Engineer: The target is a DUF1918 domain-containing protein from Streptomyces.

Target sequence: MGGGAMKDGKPWVGDAVRDEVTGRKAIVTDVQHGSRYILRPHAGGGPTWVAEDPERLTVVPREQE

Starting minibinder sequence: SPEMEREVREIERIVREIVALAPNPTAARNMLEAAEGVIKAIRRAPPEQRRELKRKLLAIMRDFVKDRGVKGAEEHLRRLRRLA

The predicted pose of the binder on its target:
């Protein structure tokens, strides 16, 4: 039961994503109420931000596992 | 559970060791904060979700090591994989 986002292709905690609104790559560190995605910069520093629409996020595949 | 908390603390220790090897301190701080978020999710997750979250954390740390040219983290990544 890993949370429904995996089955429908939506992001979930630990995914690397591109936020299409900001153009920034991020890591999802929390998902609140199934719809509020807490994003942290993938590289560099800076504050977190919130995406309230999962459709603005594109999961970025990792090159190696 | 006390066993889960010991495992989570070991995971956190390994993550801190990896980020300490990074040459760029801003990137290290950012990665540590991201990893701490995932670790918080592991701590809160029901048992059936923890393995997948630990594997995602491993993937994040592998990406960090590769992207930032972190040297000397191979043993740390192997230990993290054993916990995932």

All structures and binding effects discussed here are computed predictions, and none has been measured.

Where does the binder variant with L53Y and K56V stand relative to the starting design?

Analyst: Behind it in predicted binding. In helix 3, a leucine becomes a larger aromatic residue, and a positively charged lysine becomes a short, branched valine. Neither design has a reliable placement on the target, so contacts cannot explain the drop. The starting design remains the parent, meaning the best design so far, on which each variant is built.

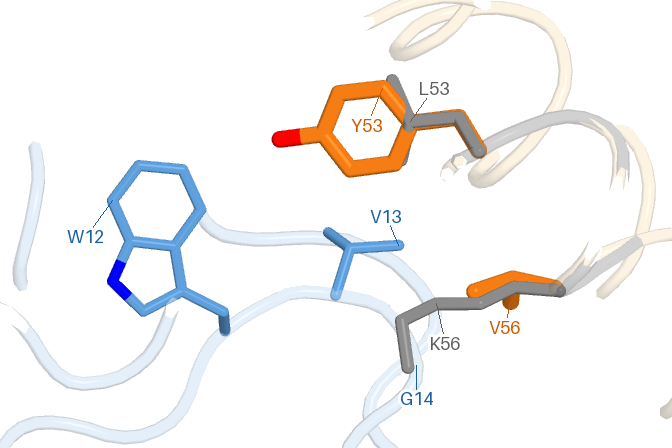
K56V and L53Y near target Trp12, Val13 and Gly14, with the old binder overlaid on the new pose, old side chains in gray, new ones in orange and target residues in blue. Dashes in these pictures mark polar contacts in a single prediction; the discussion ignores those that don't recur across predictions.

Engineer: What happens to binding if we go with K56S alone?

Analyst: It is predicted to weaken. The binding arrangement is still uncertain, but this mutation isolates binder position 56, suggesting that lysine's reach or charge offers something a small, neutral serine lacks.

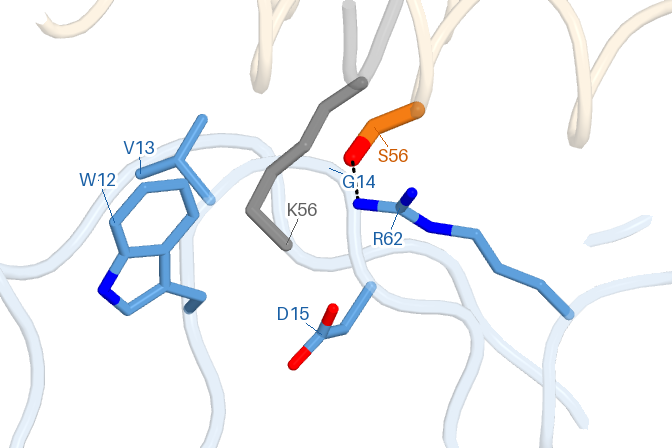
K56S beside target Trp12, Val13, Gly14, Asp15 and Arg62.

Engineer: True or false: I60R would boost the binder's affinity.

Analyst: False; predicted affinity goes down. A hydrophobic side chain in helix 3 becomes long and charged. The position may prefer nonpolar chemistry, though there is no dependable model of the complex to confirm that.

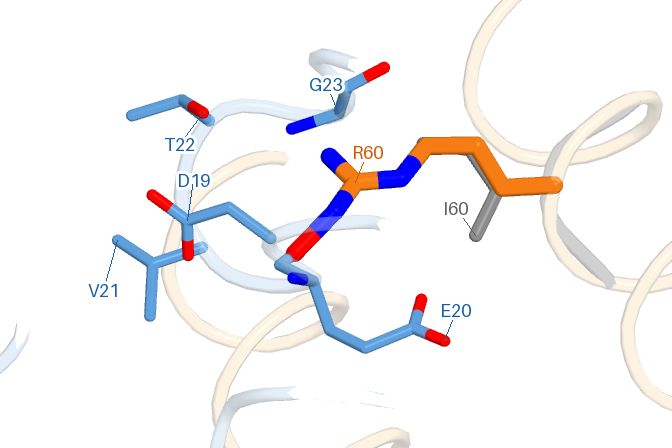
I60R with target Asp19 through Gly23, the old binder overlaid on the new pose.

Engineer: Does combining E33V, G37Y and K66R represent an improvement?

Analyst: No, a predicted regression. Helix 2 loses a negative charge and gains an aromatic ring, while helix 3 trades one positive residue for another. With the docking unresolved, the loss cannot be traced to a particular mutation or contact.

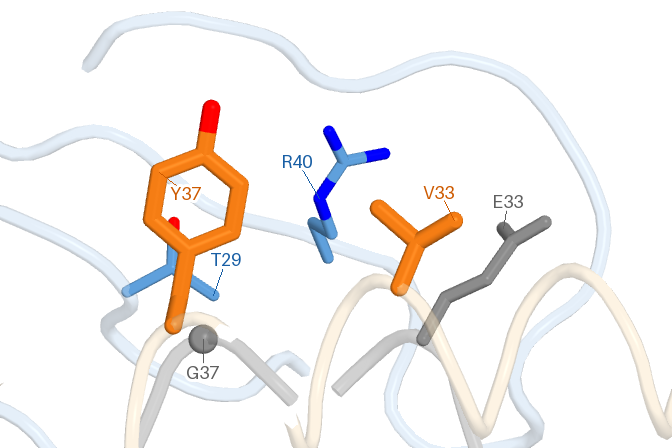
G37Y and E33V near target Thr29 and Arg40.

Engineer: How does A59Q fare compared with the parent?

Analyst: It is predicted to fare worse. A small, helix-favoring alanine in helix 3 gives way to a longer polar glutamine. Space could be limited there, but no trustworthy contacts support an explanation.

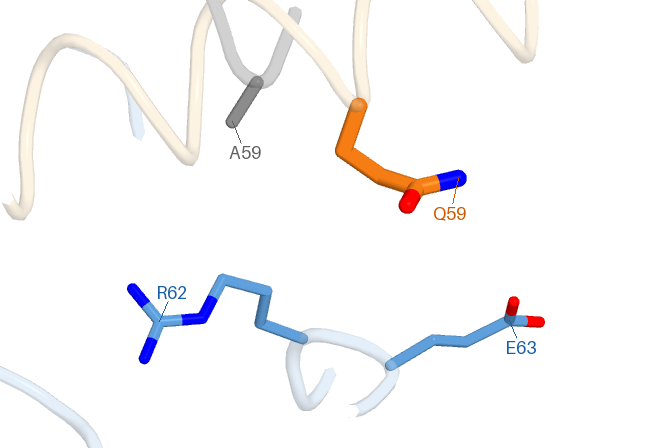
A59Q beside target Arg62 and Glu63.

Engineer: Where does N30V stand relative to the parent?

Analyst: Behind it in computed binding. Valine lacks asparagine's hydrogen-bonding amide, so this helix 2 position may need a polar group. That is an inference from chemistry, since neither design settles into a clear pose.

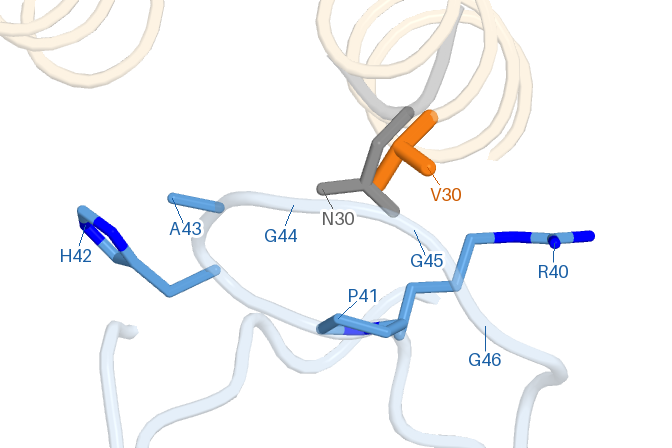
N30V alongside target Arg40 through Gly46.

Engineer: What happens if we go with Q49H?

Analyst: Nothing really; predicted binding is roughly unchanged, and the parent keeps Gln49 in helix 3. Glutamine and histidine are both polar and similar in size, which may make the swap tolerable. The binder's placement remains uncertain.

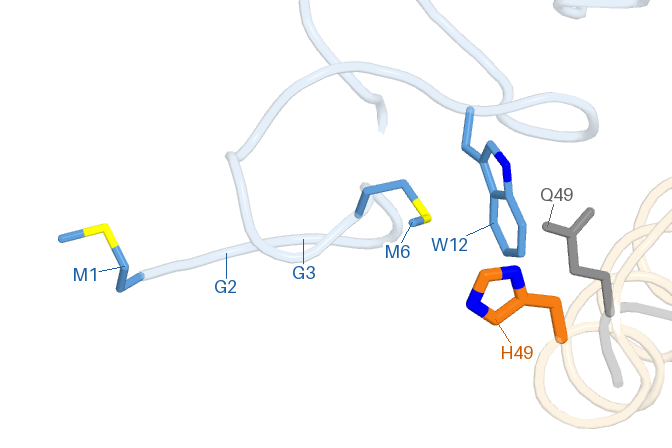
Q49H with target Met1, Gly2, Gly3, Met6 and Trp12.

Engineer: True or false: T26A would raise affinity for the target.

Analyst: True, predicted affinity goes up, and this variant becomes the parent. The binder now takes a well-defined pose, with its Ala26 in helix 2 just brushing target Gly45. So light a contact hardly explains the gain. Alanine may favor the helix, or leave more room for the target's glycine-rich loop than branched threonine does.

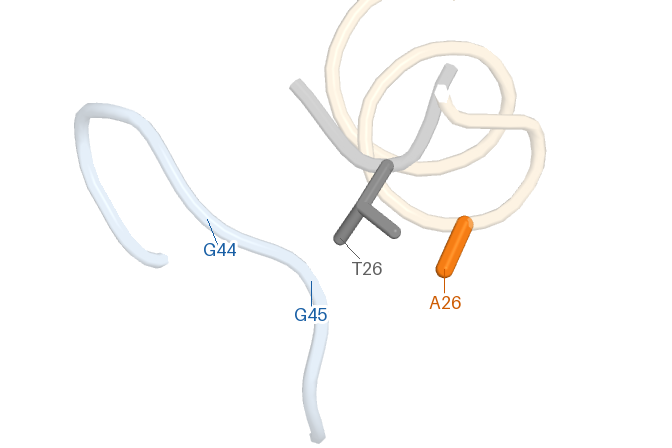
T26A next to target Gly44 and Gly45.

Engineer: Is Q49F together with D63H an improvement?

Analyst: No, a large predicted regression. In the parent's helix 3, Gln49 has no lasting contact, while Asp63 grazes target His42 and Arg62. The variant loses its defined pose. Removing a negative charge near that arginine could be costly, but the new phenylalanine may also contribute.

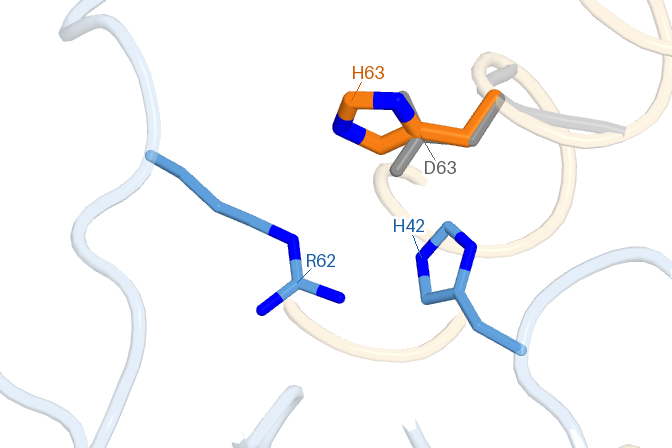
D63H near target His42 and Arg62, with the variant overlaid on the parent's pose.

Engineer: How does the variant with Q49I and L53K fare?

Analyst: Far worse, by prediction. Binder Leu53 rests against target Val13 in the parent, and the variant no longer docks reliably. A charged lysine is plausibly a poor partner for that nonpolar patch, although its effect cannot be separated from that of Q49I.

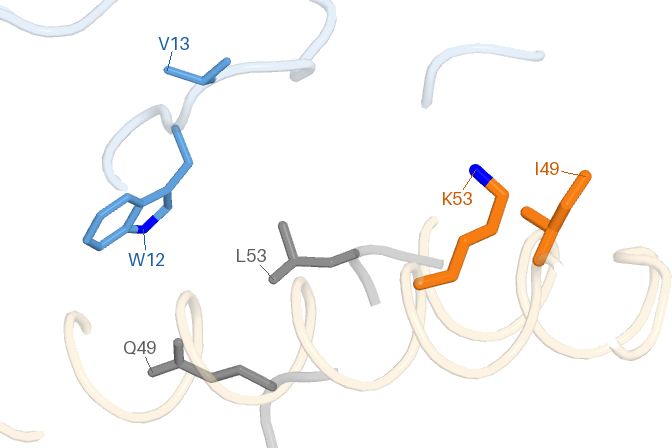
L53K and Q49I beside target Trp12 and Val13.

Engineer: Where does the combination of A41T, I60M and R68E stand?

Analyst: Far ahead of the parent in predicted binding, so all three mutations carry forward. Binder Thr41 in helix 2 sits against target Val13, as alanine does, and binder Met60 keeps isoleucine's contacts with target Gly14 and Ile27. At binder position 68 in helix 3, an arginine lying against target Ala43 becomes a glutamate that hydrogen-bonds to the backbone of target Gly44.

Elsewhere, binder Ala27 gains contact with target Gly44, and binder Val38 with target Val13, while binder Asn30 gives up its packing against target Arg40, Gly44 and Gly45. A carboxylate suits the accessible backbone NH of a glycine loop, but no single mutation can be credited here.

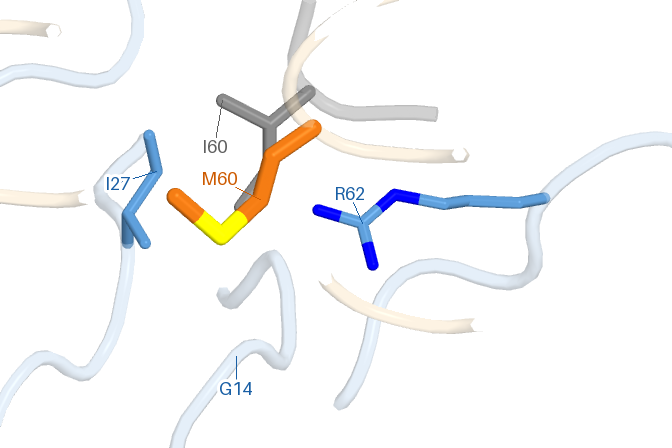
I60M with target Gly14, Ile27 and Arg62.

Engineer: What happens to binding with A27V and R51K?

Analyst: It is predicted to get much weaker. Binder position 27 in helix 2 still meets target Gly44, and position 51 in helix 3 has no consistent target contact either way. However, binder Met31 loses target Ile27, and binder Met60 loses target Gly14. The bulkier valine may shift the binder out of position, though an indirect effect of R51K is possible.

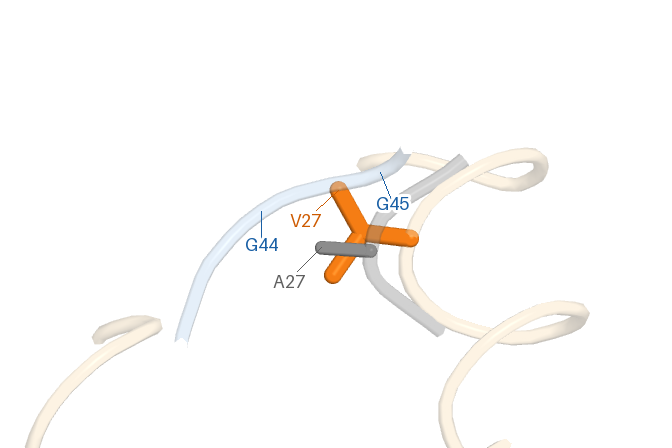
A27V next to target Gly44 and Gly45.

Engineer: True or false: A34I would boost affinity.

Analyst: False; predicted affinity falls sharply. The parent's Ala34 in helix 2 only skims target Thr29 and Arg40, and with isoleucine the binder has no reliable placement. The extra bulk seems not to fit the interface as this parent arranges it.

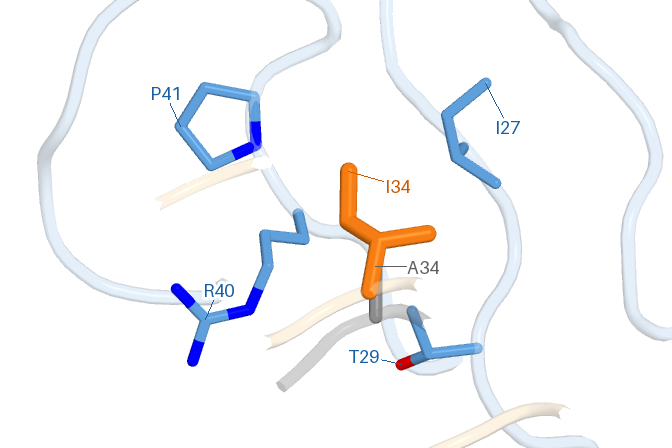
A34I near target Ile27, Thr29, Arg40 and Pro41.

Engineer: Do A26Y, A27L and M60W together improve binding?

Analyst: No, they give a large predicted regression. The parent's Ala26 and Ala27 lie by the target loop around Gly44, and its Met60 covers target Gly14 and Ile27. All three side chains grow, and the pose becomes uncertain. Crowding is a reasonable guess, with no way to single out a position.

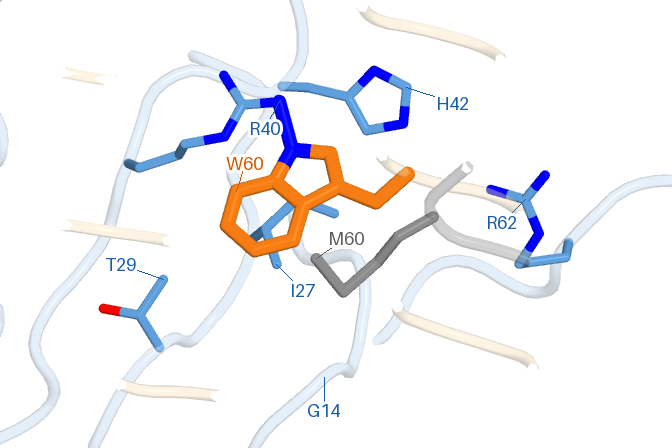
M60W with target Gly14, Ile27, Thr29, Arg40, His42 and Arg62.

Engineer: How does the variant with L53D, M60A and E68K fare?

Analyst: It is expected to bind far worse. In this parent, Leu53 leans on target Trp12, Met60 meets target Gly14 and Ile27, and Glu68 bonds to the backbone of target Gly44. The variant has no clear pose. Each mutation could hurt: aspartate puts charge at a nonpolar contact, alanine removes packing surface, and lysine cannot accept the hydrogen bond.

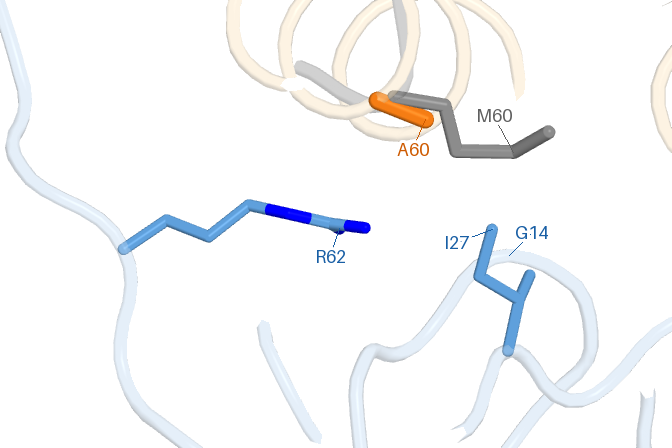
M60A near target Gly14, Ile27 and Arg62, with the variant overlaid on the parent's pose.

Engineer: Where does E68L alone stand relative to the parent?

Analyst: Far behind in predicted binding. The hydrogen bond to the backbone of target Gly44 disappears, and leucine finds no stable contact in its place. Binder Arg44 also loses its salt bridge to target Asp30, although binder Asn30 gains packing against target Arg40. This single mutation suggests that Glu68 anchors the binder to the loop and helps align more distant contacts.

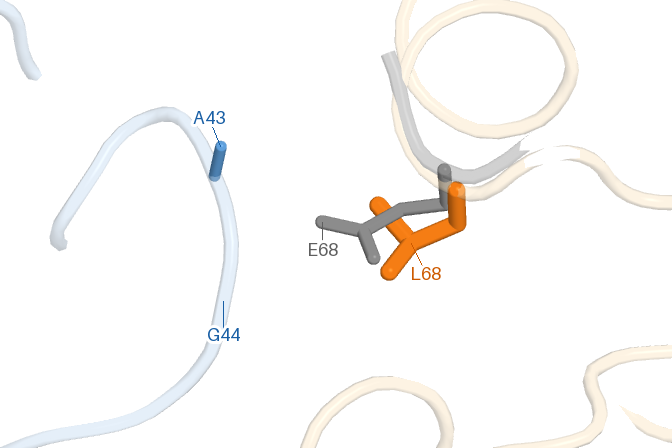
E68L beside target Ala43 and Gly44.

Engineer: What happens if we go with N30Q?

Analyst: Modelled binding gets much weaker. Binder Asn30 hydrogen-bonds to the backbone of target Pro41 and Gly44. Glutamine, one methylene longer, instead lies against target Gly45 and bonds to the backbone of Gly46. Binder Met31 loses target Ile27, and binder Glu33 loses both its packing and its salt bridge with target Arg40. Keeping the amide is apparently insufficient, because its reach matters too.

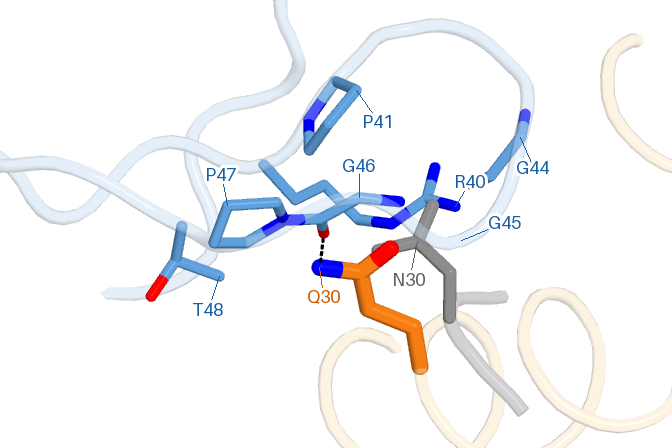
N30Q with target Arg40, Pro41 and Gly44 through Thr48.

Engineer: True or false: Q49M with D63S would increase affinity.

Analyst: False; predicted affinity goes down. In this parent, Gln49 rests on target Trp12, and methionine preserves that contact. Binder Asp63 packs against and hydrogen-bonds to target His42 and forms a salt bridge with target Arg62, whereas serine only grazes that arginine. Binder Ala34 gains contact with target Ile27, and binder Lys66 pairs with target Glu63. The lost aspartate interactions probably outweigh these gains, though Q49M could share the blame.

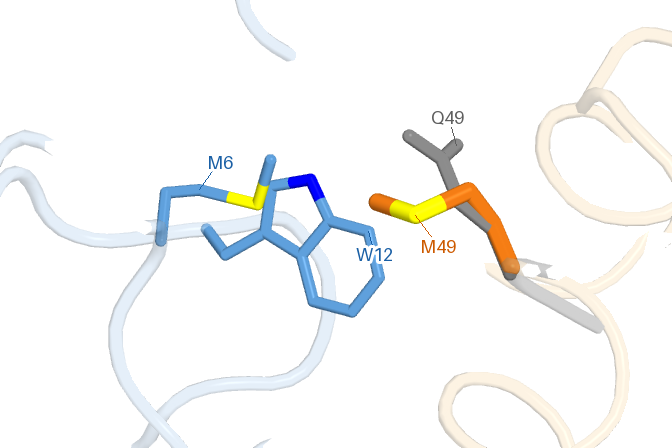
Q49M near target Met6 and Trp12.

Engineer: Does A34I combined with M60I represent an improvement?

Analyst: Yes, a predicted improvement, and both mutations are kept. Where alanine makes only glancing contact, binder Ile34 nestles against target Ile27, Thr29 and Arg40. Binder position 60 returns to isoleucine and still meets target Gly14 and Ile27. The gain comes despite binder Met31 losing target Ile27, binder Val38 losing target Val13, and binder Glu33 losing its salt bridge to target Arg40.

A34I is strongly unfavorable with Met60 present, so its effect depends on position 60. Both positions reach target Ile27, and the shorter isoleucine at 60 may leave room that methionine does not.

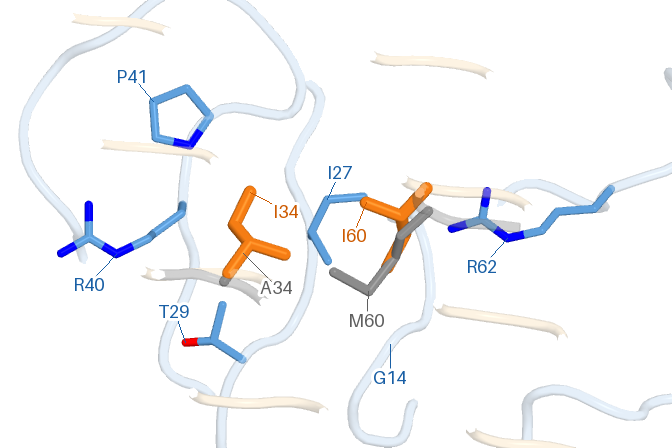
M60I and A34I with target Gly14, Ile27, Thr29, Arg40, Pro41 and Arg62.

Engineer: Which design ranks best overall?

Analyst: That last variant, which differs from the start by T26A, A34I, A41T and R68E. It is predicted to bind far better than the starting design, with a confidently modelled interface.

Final sequence: SPEMEREVREIERIVREIVALAPNPAAARNMLEIAEGVIKTIRRAPPEQRRELKRKLLAIMRDFVKDEGVKGAEEHLRRLRRLA

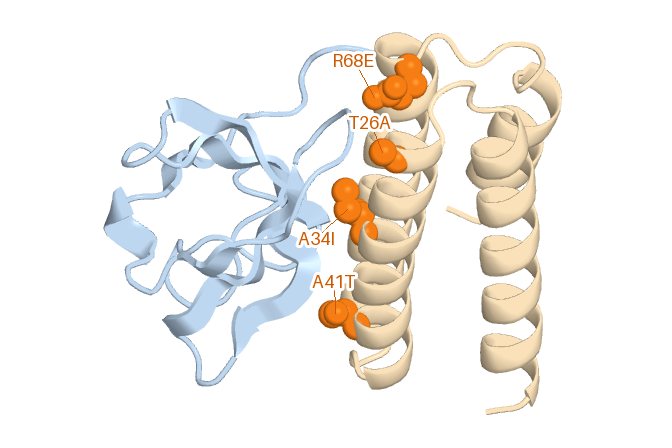
The whole final complex, with the target in pale blue, the binder in pale orange and side chains that differ from the start as orange spheres.

Engineer: What does this target want from a binder?

Analyst: The predictions favor a fitted, largely nonpolar center on helices 2 and 3. Binder Ile34 and Ile60 share the strand surface around target Ile27, binder Thr41 meets target Val13, and binder Leu53 and Gln49 cover target Trp12.

At the target's glycine-rich loop, they favor small residues at binder positions 26 and 27, plus polar groups that reach the backbone: binder Asn30 for target Pro41 and Gly44, and binder Glu68 for target Gly44. Binder Asn30 and Glu33 also lie against target Arg40.

Complementary charges surround the center. Binder Arg44 pairs with target Asp30, binder Lys56 with target Asp15, binder Arg62 with target Glu65, and binder Asp63 with target Arg62.

On the binder, the predictions argue against lengthening Asn30 or removing its amide, making position 68 nonpolar, shortening Lys56, or placing glutamine at 59 or arginine at 60. Less directly, the combined mutations warn against bulk at 26 and 27, charge at 53 and loss of the acid at 63. Positions 34 and 60 are best chosen together, since Ile34 is favored alongside Ile60 and disfavored alongside Met60.